# A minibinder against a putative pterin-4-alpha-carbinolamine dehydratase

The target is a putative pterin-4-alpha-carbinolamine dehydratase from an Actinomycetes bacterium: MRPQLLTAIELPSQLALIPQWDSNGISISRNFHASSFPAVISWVVSIATESERVDHHPDLDIRWTTLHVILSSHDLGGLTQRDIDLAITIDLICR

The starting design is a 66-residue minibinder: SLKIFFKLFLLKYIYEYFEKNGKKTYELRFYGKKSKGKIRVYSEEQFEEFKKELEEAMKKAKKKKE

Computed backbone of the complex, before any changes:
């Protein structure tokens, strides 16, 4: 079960599943705004737990109550299904 | 020094700070088997609060696992 880069034909329909995420074709990112700093940390713990389970990890930037999440499949130099799937899960975590 | 984070995720990580253009950035790295990521915090004040809140969150997670 090896991940593969999403093709130029596949990518638009996959990005349509996560319309609030920005994409440059190589990575995707989104800002999430929490009501408090403890809420941001709770999100970070949940994201890290899921990342460990699936063995795919984002970069997280914390600026008080704003969490910036960046996903990419760096080993392949682009986006794979794992990036999209984790982004969908992160949208659900940070509601 | 390090790393309550380690027990929660079965991950190896270290934290360090970096100065870029005179500003300190604090970074924790987390690693899985074939994947890795990082968590950045952009001031000492935020990093101290991050550590405090992370310890609180990890205590809650351990209790719920039981």

The site combines a helix and an exposed strand edge. The target's helix presents a mostly hydrophobic face, including F37, I41, V45 and A48. A loop from D55 to P58 leads into the strand, where L60 and I62 alternate with the charged D59, D61 and R63, and W64 lies just beyond.

The binder pairs its third strand with that edge, hydrogen-bonds to the target's loop through its own residues 33 to 35, and lays its second helix across the target's F37, I41 and W64. All structures and outcomes here come from computed predictions, and none is measured.

## The second helix and the hydrophobic face

We begin with E to N at position 49, in the binder's second helix, where the glutamate rests against the target's F37. Under this substitution, predicted affinity moves downward, and the variant cannot be placed on the target with confidence. Asparagine is shorter and may offer too little aliphatic surface to the ring. The starting design remains the best design so far.

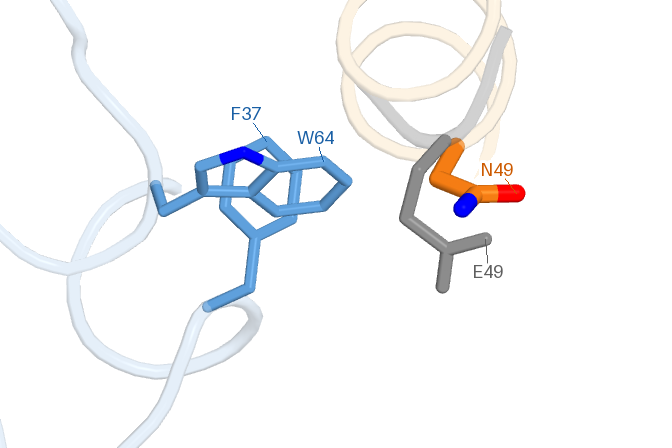
E to N at position 49, laid onto the earlier pose, with the old side chain gray, the new one orange and the target's F37 and W64 blue. Here and below, any dashes link polar atoms that lie close in one sampled model; the text goes by what most predictions agree on, which may be fewer bonds.

The next variant combines F to A at position 30 with E to D at position 53. The binder's F30, on the second strand, touches the target's A48, H57 and P58, while its E53 lies against the target's F37, P38 and I41. The pair sharply reduces predicted affinity and leaves no reliable binding geometry. Both side chains shrink, so lost packing is plausible at either site.

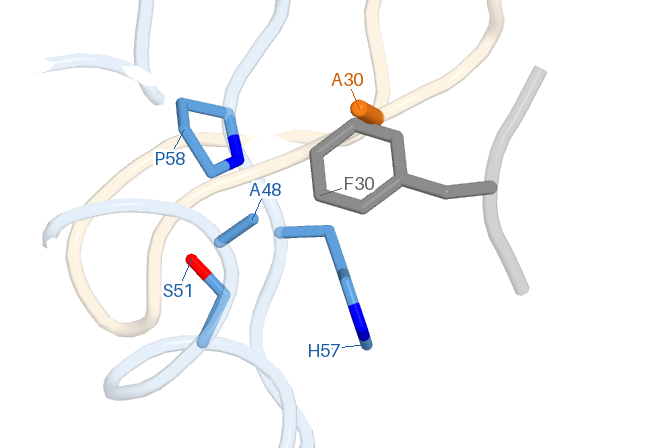
F to A at position 30, laid onto the earlier pose, with the target's A48, S51, H57 and P58.

The binder is next changed by F to K at position 9 and E to G at position 53. The phenylalanine, in the first helix, only grazes the target's E52, and the glutamate covers the start of the target's helix. What follows is a large predicted impairment, with no dependable model of the complex. Glycine removes a packing side chain and tends to loosen helices, though the lysine may contribute too.

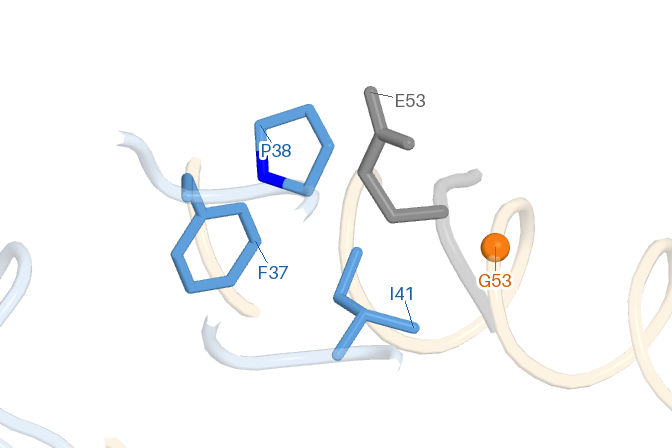
E to G at position 53, beside the target's F37, P38 and I41.

Now take F to Q at position 50, where the binder's ring sits among the target's F37, I41 and I62. The computed binding outlook is strongly negative, and the binder's placement becomes uncertain. This phenylalanine bridges the target's helix and strand, and a polar amide is probably a poor occupant of so greasy a space.

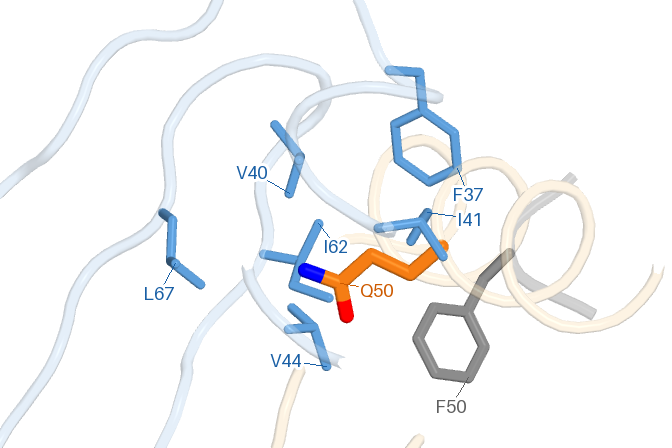
F to Q at position 50, laid onto the earlier pose, among target residues including F37, I41 and I62.

## The loop, the sheet and their flanking helices

K to R at position 34 alters a binder loop residue whose backbone hydrogen-bonds to the target's D55. If you make this substitution, predicted binding stays about where it was. Arginine keeps that bond, and the binder's K38 gains a backbone bond to the target's P58. A contact made through the main chain presumably cares little which basic side chain is attached. The substitution is not carried forward.

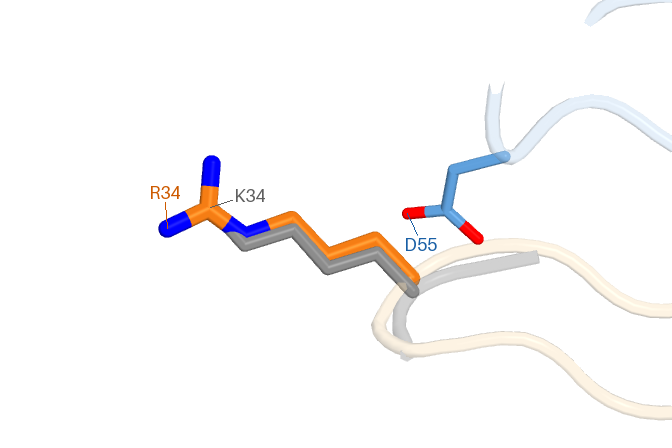
K to R at position 34, next to the target's D55.

Another variant has F to L at position 30 and Y to R at position 42. The phenylalanine lies between the target's helix and loop, and the tyrosine hydrogen-bonds to the target's D61 while leaning on both D61 and R63. Under these substitutions, modelled affinity falls steeply, and no trustworthy pose emerges. Losing aromatic surface and bringing a positive charge near the target's R63 could each play a part.

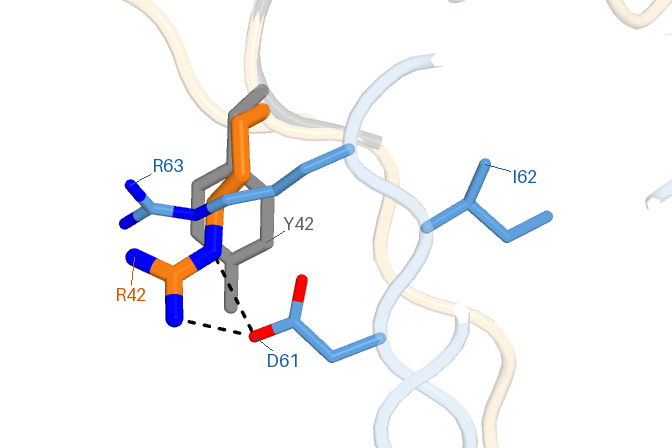
Y to R at position 42, with the target's D61, I62 and R63.

Next come F to P at position 9 and L to F at position 54. Both original residues make glancing contact, the first with the target's E52 and the second with its I41 and V45. The pair is roughly neutral for predicted affinity and is not kept. The proline has no stable contact, but the binder's F54 and A57 meet the target's V45, and its L11 and I39 reach the target's E52 and V44, respectively. These gains may be offset as the binder's Q46 leaves the target's R63 and its E53 leaves the target's P38.

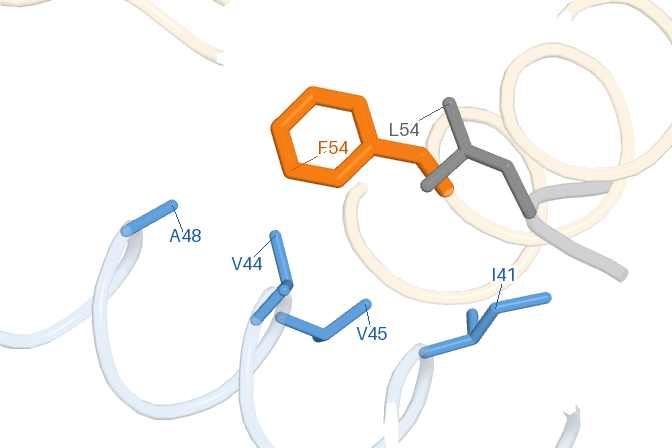
L to F at position 54, facing the target's I41, V44, V45 and A48.

The binder is then changed by R to T at position 40, a third-strand residue whose backbone pairs with the target's L60 and I62. The prediction is essentially no net effect, so arginine stays. Threonine suits strands and preserves the same backbone hydrogen bonds, which probably accounts for the tolerance.

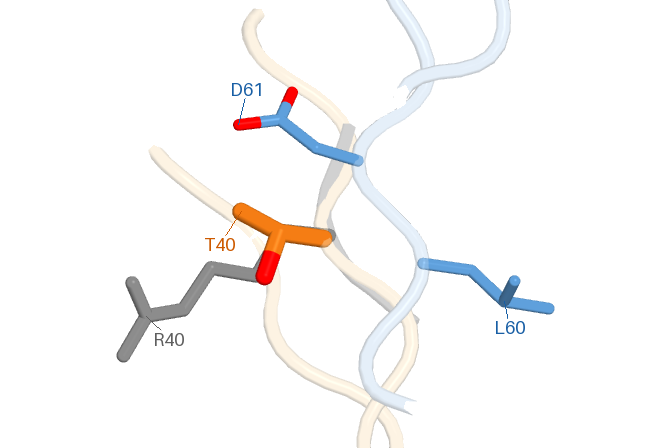
R to T at position 40, alongside the target's L60 and D61.

That same strand-pairing position takes R to E in a variant that also has L to A at position 10, a first-helix residue with no lasting target contact. The predicted outlook is much poorer, with no convincing docked arrangement. A glutamate near the target's D59 and D61 may be repelled, but trimming the leucine could also disturb the binder's own fold.

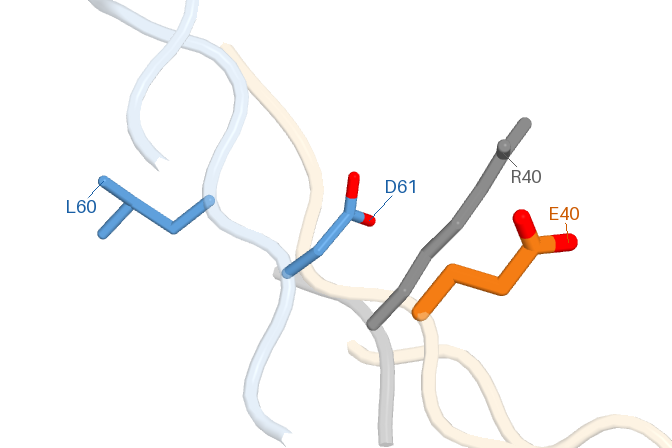
R to E at position 40, laid onto the earlier pose, with the target's L60 and D61.

F to L at position 30 and E to G at position 53 now appear together, replacing the ring against the target's A48, H57 and P58 and the glutamate against its F37, P38 and I41. If you make both, expected binding goes down, and the pose is again uncertain. Lost packing is the likely cause. The drop is smaller than when either had its earlier partner, a hint that those partners carried costs of their own.

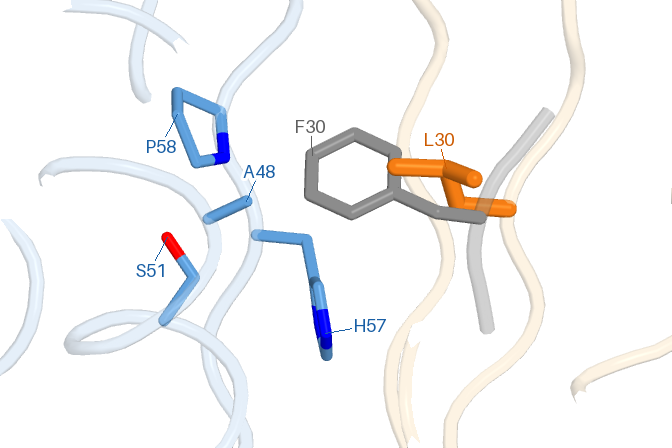
F to L at position 30, near the target's A48, S51, H57 and P58.

The following variant carries F to M at position 9, which brushes the target's E52, and F to W at position 30, against its A48, H57 and P58. Under this pair, computed affinity hardly moves. Methionine makes no steady contact, while tryptophan keeps the old packing, adds the target's L60 and hydrogen-bonds to the backbone of its P58. There seems to be room for a larger aromatic, but the starting design is still the best design so far.

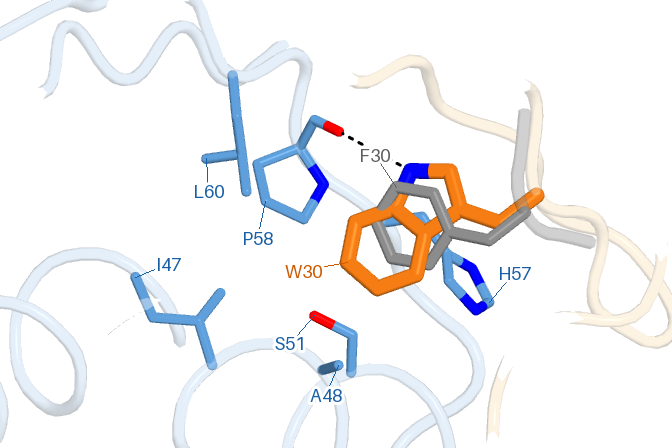
F to W at position 30, among target residues including A48, H57, P58 and L60.

## Along the strand edge

Consider K to I at position 38 with E to A at position 49. The lysine lies against the target's D59 and bonds through its backbone to D59 and L60, and the glutamate touches the target's F37. These substitutions enhance predicted affinity, and both are carried forward in the new best design so far.

Isoleucine keeps the backbone bonds but gives up the packing, alanine touches the target's F37 and W64, and the binder's R40 gains a salt bridge to the target's D61. Isoleucine favors strands and alanine favors helices, so either may steady the binder, and the credit cannot be divided. Since alanine is smaller than asparagine, the earlier loss at position 49 looks more like a matter of polarity or helix preference than of length.

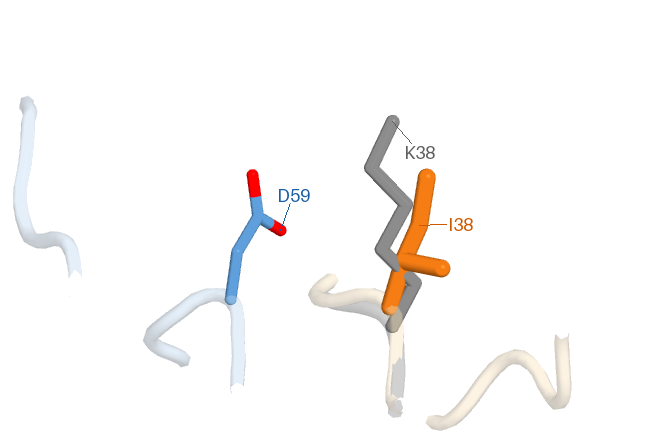
K to I at position 38, beside the target's D59.

On this new background, the binder is changed by Y to Q at position 42, replacing the ring that lies on the target's D61 and R63. What follows for modelled binding is impairment. Glutamine touches and hydrogen-bonds to both residues and adds a backbone bond to the target's I62, yet the binder's F50 loses the target's F37. The added hydrogen bonds apparently do not make up for the ring and the lost hydrophobic contact.

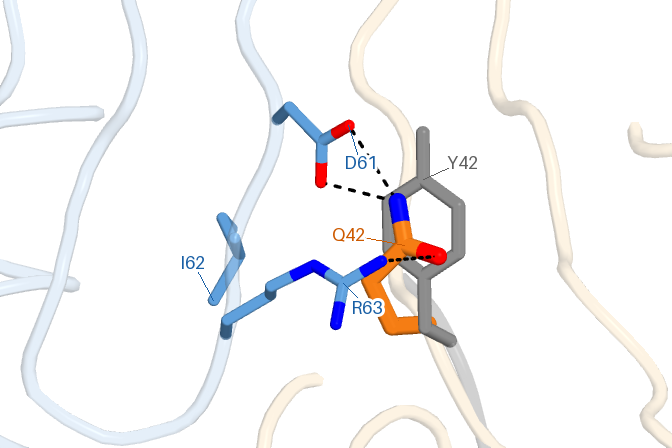
Y to Q at position 42, with the target's D61, I62 and R63.

I to V at position 39 shortens a third-strand side chain that, in the best design so far, rests on the target's L60. The predicted outlook is negative. Valine touches both L60 and I62 of the target, so the contacts do not explain the loss, although one methyl group fewer might leave the interface less well filled.

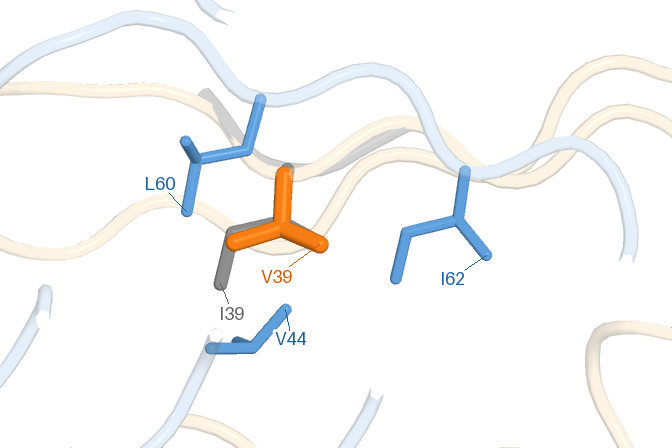
I to V at position 39, facing the target's V44, L60 and I62.

Next, I to F at position 4 accompanies Y to R at position 42. The isoleucine, in the first helix, currently lies on the target's A48, T49 and E52, and the tyrosine on its D61 and R63. If you make these substitutions, predicted binding goes down. Phenylalanine retains only the target's E52. Arginine forms a salt bridge with the target's D61 but presses against the like-charged R63, and the binder's F50 again loses the target's F37. Either substitution could be responsible.

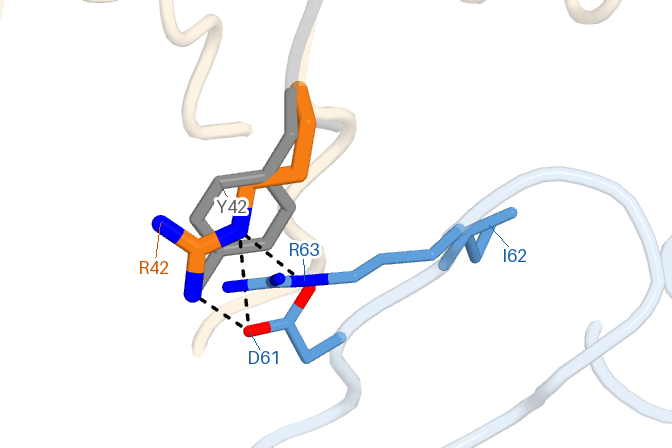
Y to R at position 42, near the target's D61, I62 and R63.

V to I at position 41 enlarges a third-strand residue that touches the target's I62. Under this substitution, predicted affinity moves upward, and the variant becomes the best design so far. Isoleucine keeps the same partner, and the binder's L8 now reaches the target's V45. The extra methyl group probably fills the hydrophobic seam more snugly while preserving the branching that suits a strand.

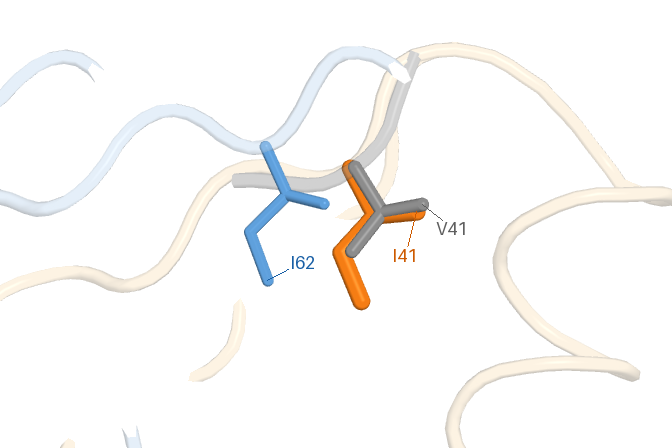
V to I at binder position 41, against the target's I62.

## Across the target's helix

L to I at position 54 alters a second-helix residue that now sits against the target's I41. The substitution reduces expected affinity. The local contact survives, but the binder's I4 comes away from the target's A48, T49 and E52. A change of shape here may shift how the binder's helices settle on the target.

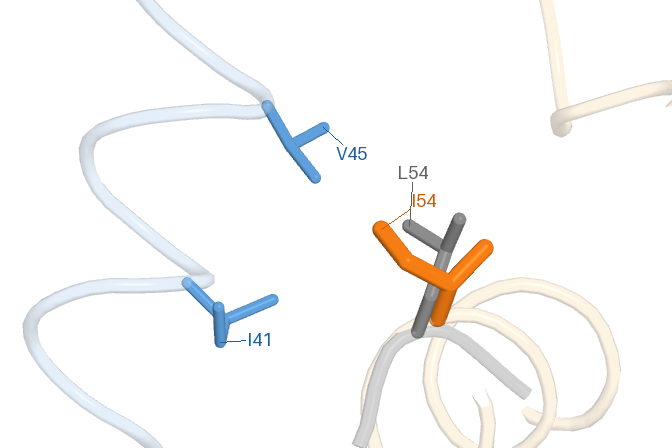
L to I at position 54, with the target's I41 and V45.

The binder is next changed by K to S at position 36, which only skims the target's H57, and L to F at position 54, on the target's I41. The computed result is weaker binding. Serine remains peripheral, phenylalanine adds the target's V45, and the binder's F30 picks up the target's P58, but its I4 loses the same contacts as in the previous variant. That loss may explain why F54 fares worse here than in the earlier neutral pair, whose parent had no such packing to give up.

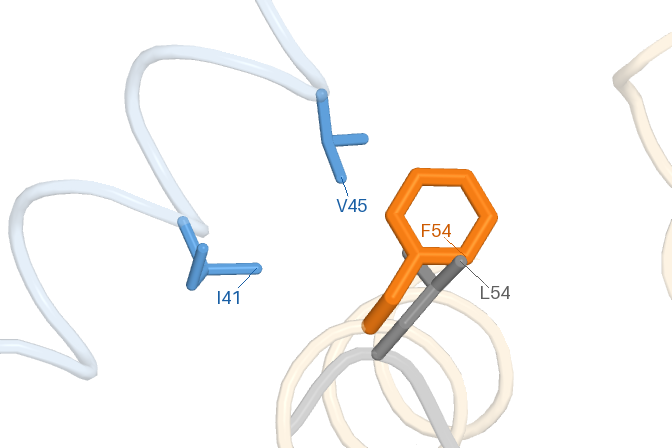
L to F at position 54, beside the target's I41 and V45.

K to S at position 36, near the target's H57, is also tried with A to K at position 57, a second-helix residue with no steady target contact. The predicted outlook is positive, and both substitutions are kept. Serine still only skims its neighbor, whereas lysine lies along the target's I41 and S42 and hydrogen-bonds to S42 and the backbone of P38. The binder's S35 lets go of the target's H56, and its E53 of the target's F37. The lysine's reach is an attractive explanation, though no variant tests it alone.

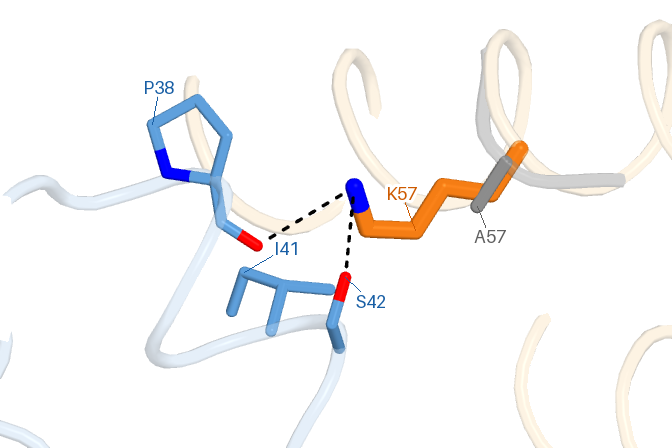
A to K at binder position 57, with the target's P38, I41 and S42.

## The whole interface

That variant is the best overall, predicted to bind far better than the start. It carries K to S at position 36, K to I at 38, V to I at 41, E to A at 49 and A to K at 57.

Its sequence is: SLKIFFKLFLLKYIYEYFEKNGKKTYELRFYGKKSSGIIRIYSEEQFEAFKKELEEKMKKAKKKKE

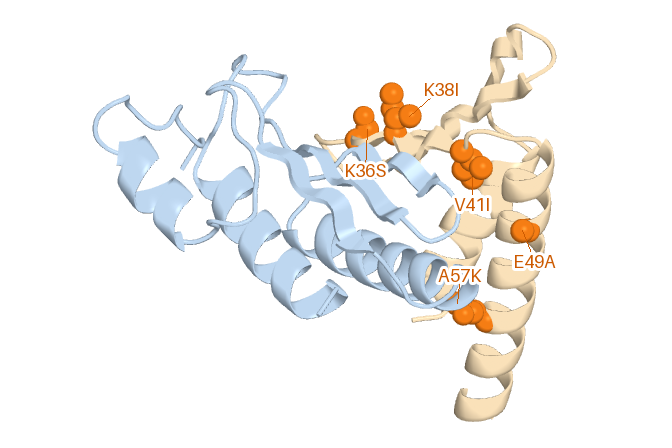
The final complex, with the target pale blue, the binder pale orange and the side chains that differ from the start as orange spheres.

The predictions favor a binder that pairs its backbone with the target's L60 and I62 through positions 38 and 40, and holds the target's D55 with the backbone of positions 33 to 35. These main-chain contacts leave some freedom: lysine or arginine serves at 34, and arginine or threonine at 40 in the starting design. In the final design, that arginine bridges to the target's D59 and D61, so an acid there looks unwise.

Hydrophobic packing is more exacting. On the binder, the predictions favor isoleucine over valine at 39 and 41, phenylalanine at 50, leucine at 54, tyrosine at 42 and an aromatic ring at 30. Isoleucine at 38, alanine at 49, glutamate at 53 and lysine at 57 are also favored, though only on the evidence of paired substitutions.

The predictions argue against a polar residue at binder position 50, asparagine at 49, smaller side chains at 30 and 53, and changes that pull the binder's I4 off the target's helix. An added hydrogen bond or salt bridge is not enough to expect tighter binding when it comes at the cost of hydrophobic packing elsewhere.